# Side-chain replacements in a nanobody designed against a DUF930 protein

The target was a DUF930 domain-containing protein from Hyphomicrobiales.

Target sequence: MVRTAVASIIAALILFSGPASASDKLQKHLEDILKRMDPATRLEQVCDAEAMKRINRDNRELRIDRSVVSAITEPRVKGDTLSGSGAAFRSRGKWYQYSFTCKATPDRLRVISFEYKVGHEIPEAQWSQHGLYQ

Starting nanobody, numbered sequentially along the chain: QVQLVESGGGLVQAGGSLRLSCAASGYDRRYRFMGWFRQAPGKEREGVAAMSSNGLSTLYADSVKGRFTISRDKGKNTVYLQMDSLKPEDTATYYCAAWVNFFFEGNADQWGQGTQVTVSS

Backbone model:
């Protein structure tokens, strides 16, 4: 058996997500889980999820499968806004730096605005020091 | 390159308790979660419990709420899973894991080798 489907509360649903109906269940499940997180963790997690969604939407050719808002440097929090210049995403087996500004709702369950700028490819020699991998 | 080492598994009768430990070496604080997954024979791996790296959030599978407790040593990269009121259906290989994003499974960021928990009826 090669099927390594993660049956976690969230990951399994993401792995088996289908069309719009599954997307609605995923969104509700996302918010239910976020509600169980402390506000600081919630902000990072909701913003990281939005980064994946927005960058993929805008750049379908990149096929981004991973994003880490804190990869290179810790992002800064001011109010309900998370921002940083040390984020990274994985696109087709390579990592790229990006900067972003993410403003969340007061309950930090949704993102009001998300702006970003794609930066440089991160050389593979630097991946391990940032906890990045294939 | 975090390395995760589980311990504390074993054989226990239903109603008993076990405490699992997971020590992380080379831990990078960019990992936002540590926690436990389990896989029983013939079943898919499932999440059991997770704790945020700042220690302020814990999340549990519905099947273990009230019976299992995740905790950590203050200032250390060691997490524990206290398993009370164990049932035969808790029999599984338990894996420690560390990951960054709760909602995106790629390659699970890091996994331990697993420790067996067997609950006899």
């Amino acid at each position: 058996m090669v099927r390594t489907a993660v049956a976690s509360i969230i990951a399994a649903l993401i792995l088996f997500s289908g069309p719009a109906s599954a997307s609605d269940k995923l969104q509700k499940h996302l918010e239910d889980i976020l509600k169980r997180m402390d506000p600081a963790t919630r902000l990072e997690q909701v913003c990281d999820a939005e980064a994946m969604k927005r960058i993929n939407r805008d750049n379908r050719e990149l096929r981004i499968d991973r994003s880490v808002v804190s990869a290179i440097t810790e992002p800064r929090v001011k109010g309900d806004t998370l921002s940083g210049s040390g984020a990274a995403f994985r696109s087709r087996g390579k990592w790229y730096q990006y900067s972003f500004t993410c403003k969340a709702t007061p309950d930090r369950l949704r993102v009001i605005s998300f702006e970003y700028k794609v930066g440089h490819e991160i050389p593979e020699a630097q991946w391990s020091q940032h906890g990045l991998y294939q | 390159q975090v390395q995760l080492v589980e311990s504390g598994g074993g054989l226990v009768q239903a109603g008993g308790s076990l405490r699992l430990s997971c020590a992380a070496s080379g831990y990078d604080r960019r990992y936002r979660f540590m926690g436990w997954f389990r896989q029983a024979p013939g079943k898919e791996r499932e999440g059991v419990a997770a704790m945020s790296s700042n220690g302020l959030s814990t999340l549990y599978a519905d099947s273990v709420k009230g019976r299992f407790t995740i905790s950590r040593d203050k200032g250390k990269n060691t997490v524990y899973l206290q398993m009370d009121s164990l049932k035969p259906e808790d029999t599984a290989t338990y894996y420690c894991a560390a990951w960054v994003n709760f909602f995106f499974e790629g390659n699970a960021d890091q996994w331990g080798q697993g420790t067996q928990v067997t609950v006899s009826s």

All structures and binding effects described here were computed, and none was measured.

## 1. N54S/D109P

The starting design served as the reference, the best design so far. Its N54, in CDR2, hydrogen-bonded to target D38 and T41, and its D109, in CDR3, formed a salt bridge with target R66. Evaluation of N54S/D109P suggested much poorer binding, and the variant was set aside. The model could not place it reliably on the target. Serine shortens a polar side chain, while proline removes a charge and constrains the backbone, so either replacement could have been responsible.

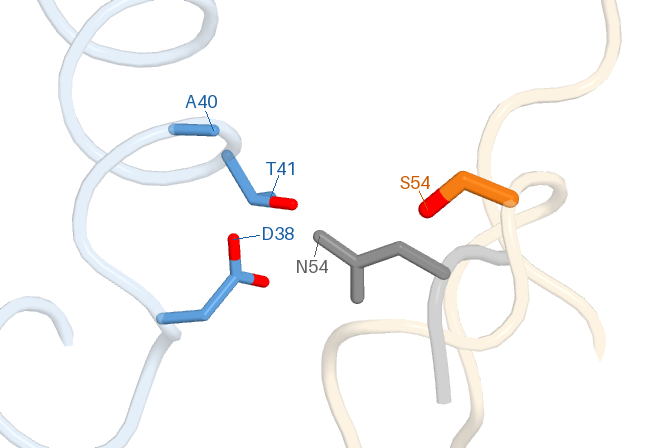
N54S is shown near target D38, A40 and T41, with the old side chain gray, the new one orange and target residues blue. Dashes in these pictures mark polar contacts in a single prediction; the text goes by what most predictions agree on, which may be fewer bonds.

## 2. E105Y

E105, in the binder's CDR3, only grazed target A11. For predicted binding, E105Y was roughly neutral, and the reference was retained. The tyrosine found no lasting partner. As the nanobody repositioned, its F103 exchanged target L34 for D48 and M52, and its R29 lost a salt bridge to target E74. Neither side chain at position 105 appeared to contribute much.

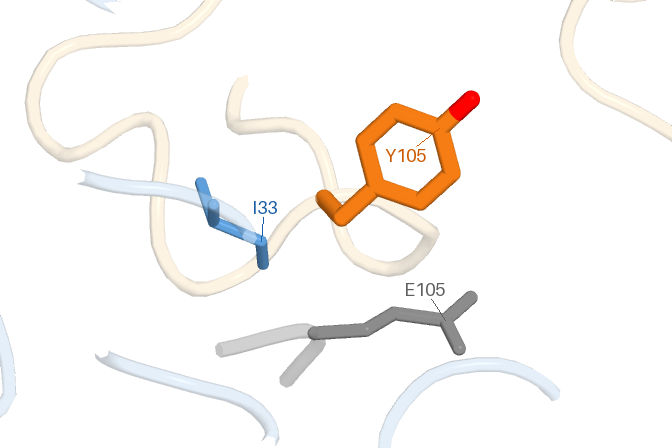
E105Y is shown near target I33, with the old binder laid onto the new pose.

## 3. S57G

S57, in the binder's CDR2, lay against target M37 and hydrogen-bonded to both the side chain and backbone of target D38. With S57G, the binder was predicted to rank far below the reference, which stayed in place. Glycine merely brushed target R36 and M37, the binding orientation changed, and binder N54 lost its bond to target T41. The serine hydroxyl probably helped anchor CDR2, although glycine's flexibility may also have hurt.

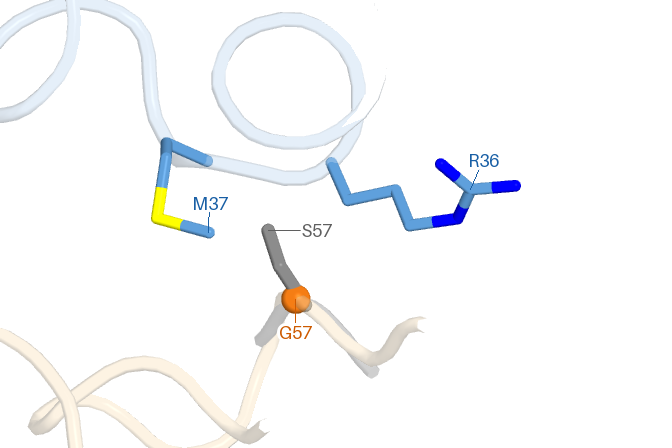
S57G is shown near target R36 and M37, with the old binder laid onto the new pose.

## 4. N54Q

The N54Q variant lengthened the binder side chain that hydrogen-bonded to target D38 and T41. It was predicted to be a much weaker binder and was discarded. Glutamine kept no persistent contact with the target. Since it carries the same amide as asparagine, one methylene farther out, the site appeared to require a particular reach as well as polarity.

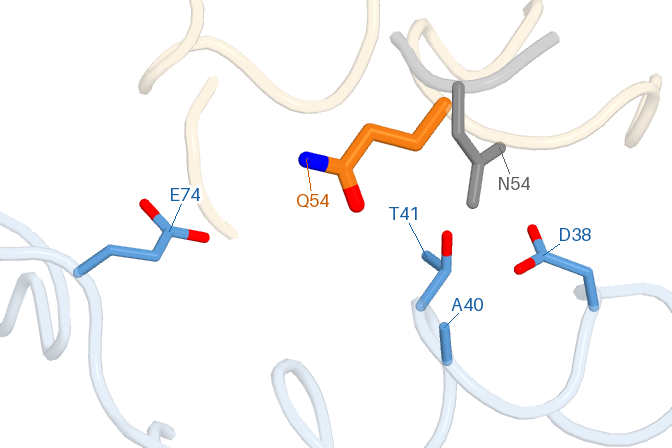
N54Q is shown with target D38, A40, T41 and E74.

## 5. R32W

R32, in the binder's CDR1, formed salt bridges with target E44 and E74 and a hydrogen bond with target S70. Modelling R32W suggested essentially unchanged binding, so the reference stood. In an altered pose, tryptophan rested against target T41 and E44 and hydrogen-bonded to T41. Its broad ring and polar NH may have compensated for the lost charge pairs.

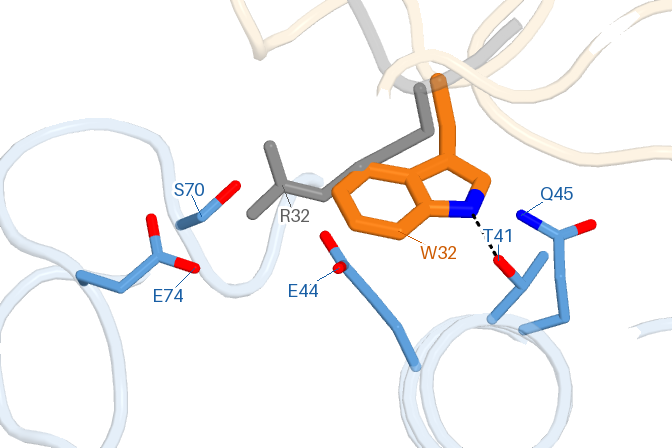
R32W is shown with target T41, E44, Q45, S70 and E74.

## 6. F102D/N107Y

In the binder's CDR3, F102 nestled against target I33 and M37 and bonded through its backbone to target Q45, whereas N107 had no regular partner. For predicted binding, F102D/N107Y was detrimental, and it was not kept. The nanobody moved, and its Y107 reached target A11. Its D102 hydrogen-bonded to the backbone of target A49 but sat close to the like charge of target D48. Trading hydrophobic contact for repulsion was a plausible cause, though the two replacements were not separated.

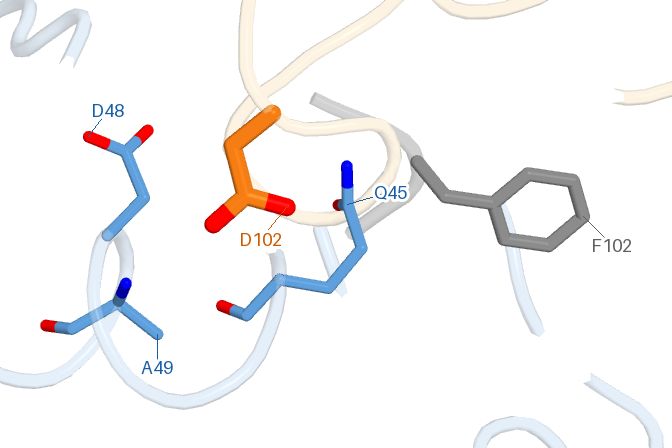
F102D is shown near target Q45, D48 and A49, with the old binder laid onto the new pose.

## 7. S52D

S52, in the binder's CDR2, made only glancing contact with target D38 and T41. With S52D, the binder was expected to rank far below the reference, which was retained. The new carboxylate lay near that of target D38. The nanobody reoriented, losing the bond from its N54 to D38 and the salt bridges from its R29 and R32 to target E74. Charge repulsion probably disrupted the site, showing how a position with little contact can still be tightly restricted.

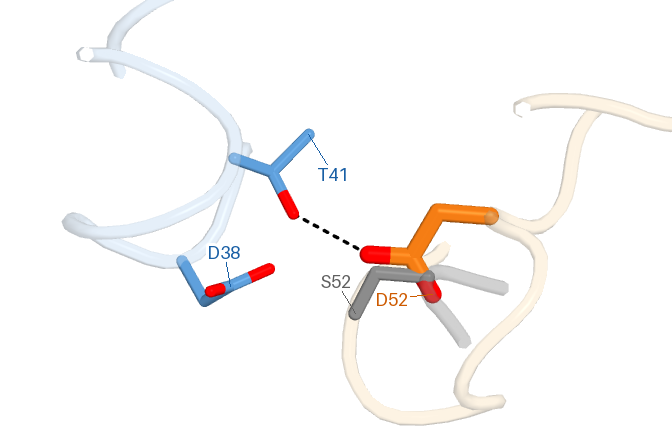
S52D is shown with target D38 and T41.

## 8. L56P

The L56P variant altered a CDR2 leucine that leaned against target D38. It was a much weaker binder in the prediction and was dropped. Proline still touched D38, but binder N54 lost its bonds to target D38 and T41, and framework Y60 lost its backbone bond to target R36. Proline lacks a backbone NH and restricts rotation, so it probably distorted the loop that presented these neighbors.

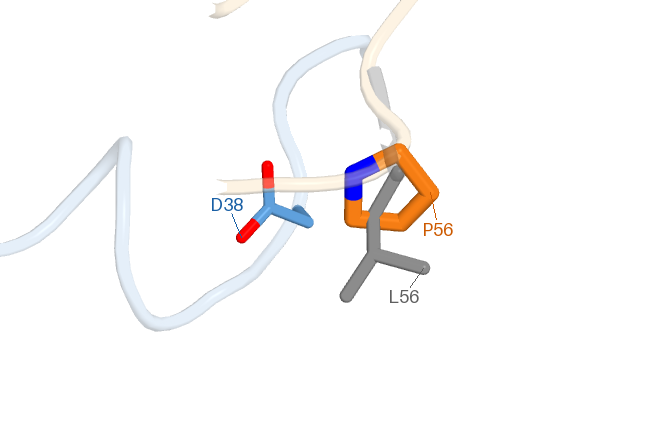
L56P is shown beside target D38.

## 9. V100S

V100, in the binder's CDR3, touched target V68 and hydrogen-bonded through its backbone to target Q45. The computation for V100S suggested better binding, and this variant became the reference. Serine preserved the backbone bond but gave up the V68 contact. Elsewhere, binder E105 gained a salt bridge with target R3, while binder R29 lost its bridge to target E74. The smaller, unbranched residue may have let CDR3 settle differently, but the local contacts did not explain the gain.

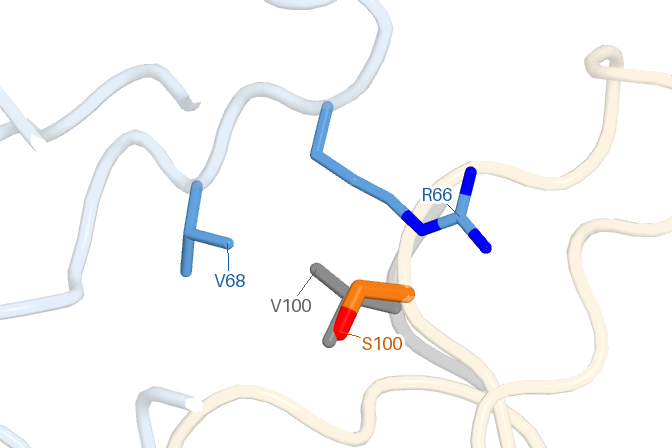
V100S is shown with target R66 and V68.

## 10. R32Y/F103L

Binder R32 engaged target E44, E74 and S70, while F103, in CDR3, spread across the hydrophobic target residues I9, L30, I33, L34 and M37. R32Y/F103L was detrimental to predicted binding, leaving V100S as the reference. In a changed pose, the tyrosine lay against target E44 and V68 without salt bridges, and the leucine reached only target L34. Because tryptophan had been tolerated at position 32, the reduced coverage at 103 was a reasonable suspect, but tyrosine could also have contributed.

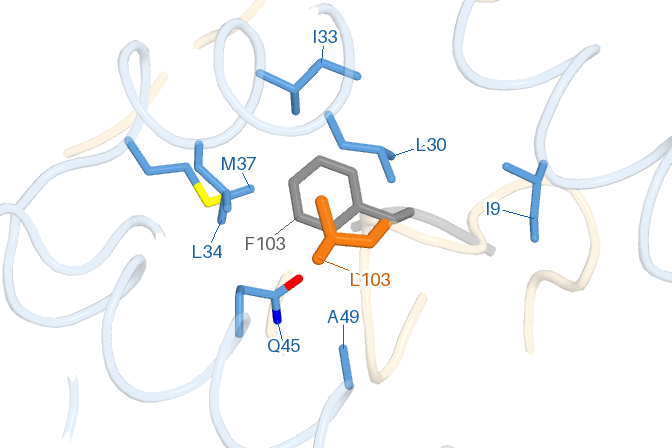
F103L is shown with target I9, L30, I33, L34, M37, Q45 and A49.

## 11. D28N

D28, in the binder's CDR1, lightly touched target G131. With D28N, the binder was predicted to rank alongside the reference, and the replacement was not adopted. Asparagine hydrogen-bonded to the backbone of target Q129, and binder R30 gained contact with target A71. A bond at the edge of an interface competes with water, which may explain the small return.

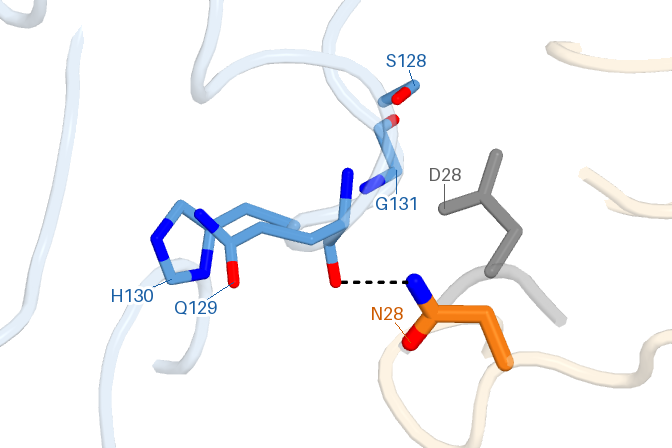
D28N is shown with target S128, Q129, H130 and G131.

## 12. R29Y/N107D

In the reference, R29 of CDR1 hydrogen-bonded to the backbone of target I72, and N107 of CDR3 rested against target R66. The R29Y/N107D variant was predicted to be the stronger binder and became the reference, with V100S retained. The pose adjusted, and binder D107 formed a salt bridge and a backbone hydrogen bond with target R66. Binder Y29 only skimmed target G131, and binder E105 lost its bridge to target R3. The new charge pair offered an explanation, although this variant alone could not apportion the credit.

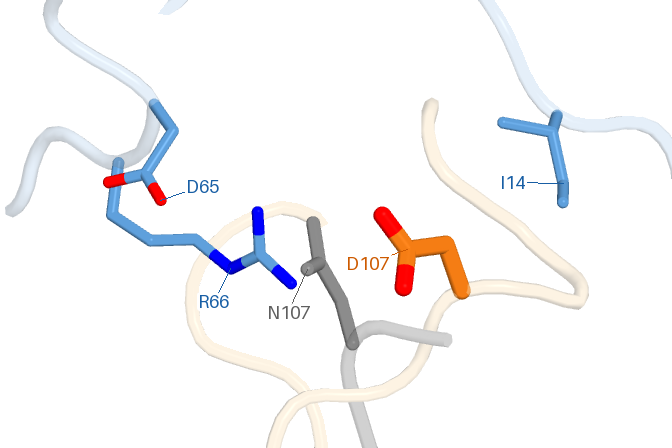
N107D is shown with target I14, D65 and R66.

## 13. F102M

Binder F102 still contacted target I33 and M37, with its backbone bonded to target Q45. Modelling F102M suggested poorer binding, and phenylalanine was kept. Methionine lay against target D48 and A49 instead, and the repositioned binder lost the backbone bond from its S100 to target Q45. Both aspartate and methionine had now left the I33 and M37 patch, suggesting that the ring's shape mattered in addition to its hydrophobicity.

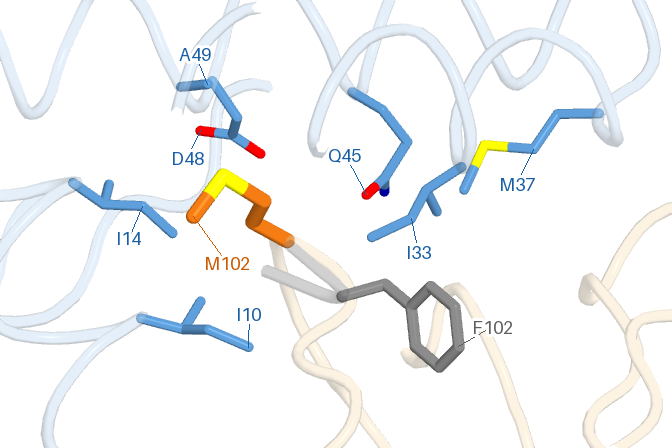
F102M is shown with target I10, I14, I33, M37, Q45, D48 and A49.

## 14. F103M/F104L

In this reference, binder F103 covered target L30, I33, Q45, D48, A49 and M52, and its CDR3 neighbor F104 touched target M52 and R66. For predicted binding, F103M/F104L was strongly detrimental, and the pair was rejected. The methionine retained only target A49, and the leucine only target R66. Most of the lost surface belonged to position 103, which implicated that ring without proving it responsible.

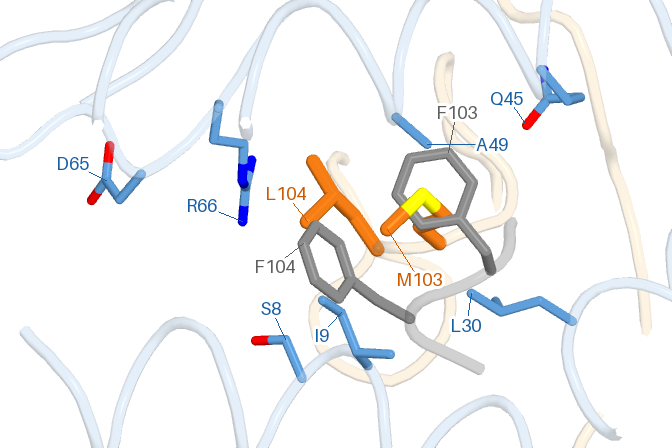
F103M/F104L is shown with target S8, I9, L30, Q45, A49, D65 and R66.

## 15. D107N

Binder D107 held target R66 through a salt bridge and a backbone hydrogen bond. With D107N, which restored the original residue, the binder was predicted to rank below the reference, so aspartate stayed. Asparagine lost both interactions and only grazed target L15. Because the two side chains are nearly the same size, the result pointed to the value of negative charge beside R66. It also supported a role for N107D in variant 12.

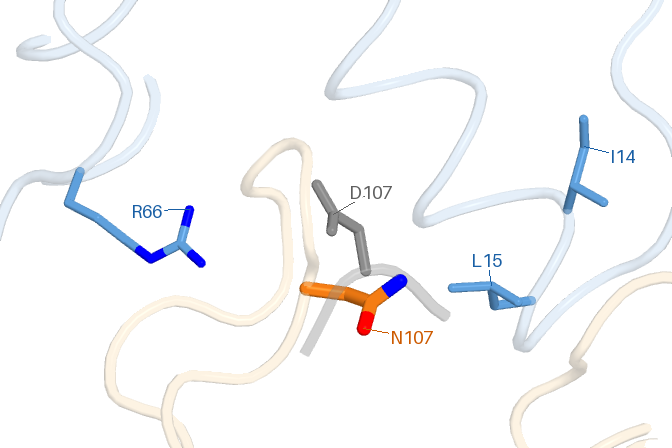
D107N is shown with target I14, L15 and R66.

## 16. F104L

The F104L variant changed only the CDR3 phenylalanine that touched target M52 and R66. It was predicted to bind more strongly and became the reference. Leucine kept the R66 contact, and a change in pose brought binder E105 against target H29. The smaller side chain may have allowed the loop to seat better. Since F104L helped by itself, the loss in variant 14 was attributable to F103M, alone or in combination with it.

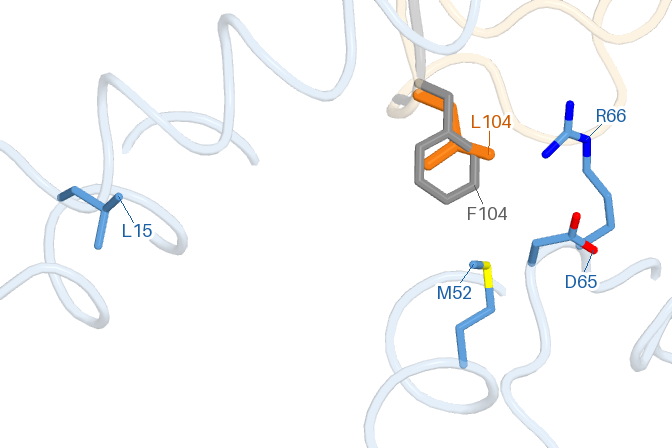
F104L is shown with target L15, M52, D65 and R66.

## 17. L56G

Binder L56 continued to lie against target D38. The calculation for L56G suggested little change in binding, and the reference kept its leucine. Glycine made only faint contact with D38, so the leucine side chain appeared dispensable. This supported the inference that proline had harmed variant 8 through its effect on the backbone.

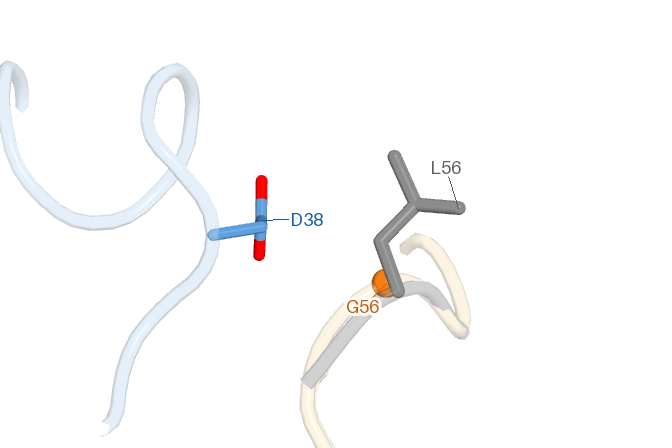
L56G is shown beside target D38.

## 18. N54S

Binder N54 still hydrogen-bonded to target D38 and T41. On its own, N54S was highly detrimental to predicted binding and was not adopted. The pose changed, and serine came only into marginal contact with those residues. Serine thus appeared too short, as glutamine had appeared too long. This replacement could have sufficed to explain variant 1, leaving the effect of D109P unknown.

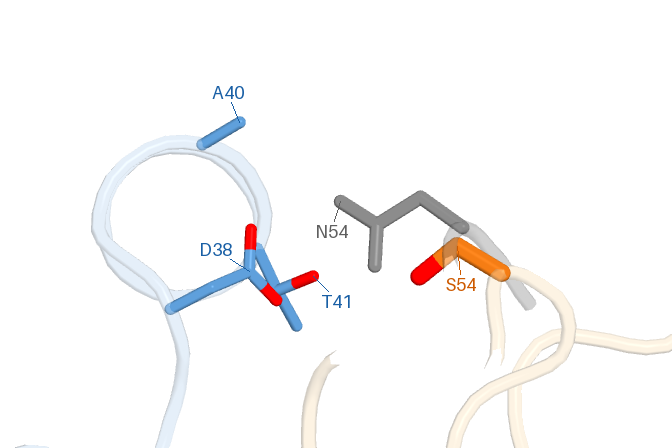
N54S is shown with target D38, A40 and T41.

## The resulting design

The best design was variant 16, carrying R29Y/V100S/F104L/N107D. It was predicted to bind far better than the starting nanobody, and its interface was modelled with confidence.

Final sequence: QVQLVESGGGLVQAGGSLRLSCAASGYDYRYRFMGWFRQAPGKEREGVAAMSSNGLSTLYADSVKGRFTISRDKGKNTVYLQMDSLKPEDTATYYCAAWSNFFLEGDADQWGQGTQVTVSS

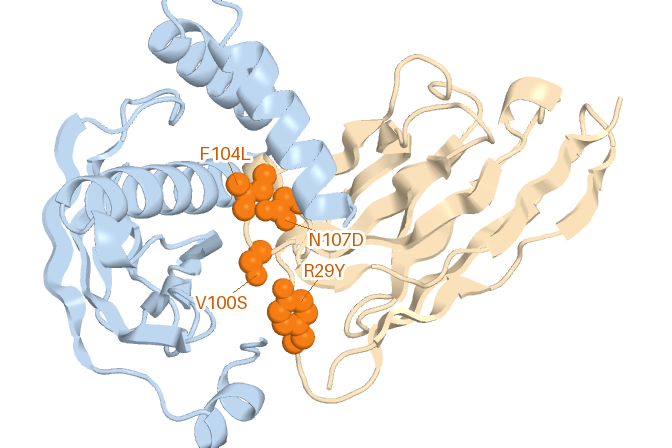
The final complex is shown with the target pale blue, the binder pale orange and the side chains that differ from the start as orange spheres.

## What the predictions favored

Around target D38 and T41, the predictions favored precisely sized, uncharged polar residues: asparagine at binder position 54 and serine at 57. Changing the length at 54, removing the hydroxyl at 57, or introducing aspartate at 52 or proline at 56 each carried a large predicted cost.

On the target's helices, they favored phenylalanine at binder position 102, against I33 and M37, and at 103, against L30, A49 and M52. Every variant that replaced either ring fared worse, although only F102M was tested alone.

Beside target R66, they favored aspartate at binder position 107 and leucine over phenylalanine at 104. Binder D109 also paired with R66, but its contribution was not isolated. Serine was preferred to valine at binder position 100, whose backbone bonded to target Q45.

Binder R32 complemented target E44 and E74, though tryptophan served about equally well. Binder positions 28 and 105 also tolerated the replacements tried, and the benefit of Y29 remained unproven. Overall, the predictions favored an undistorted CDR2, aromatic rings at 102 and 103, and negative charge placed near target R66 but away from target D38 and probably D48.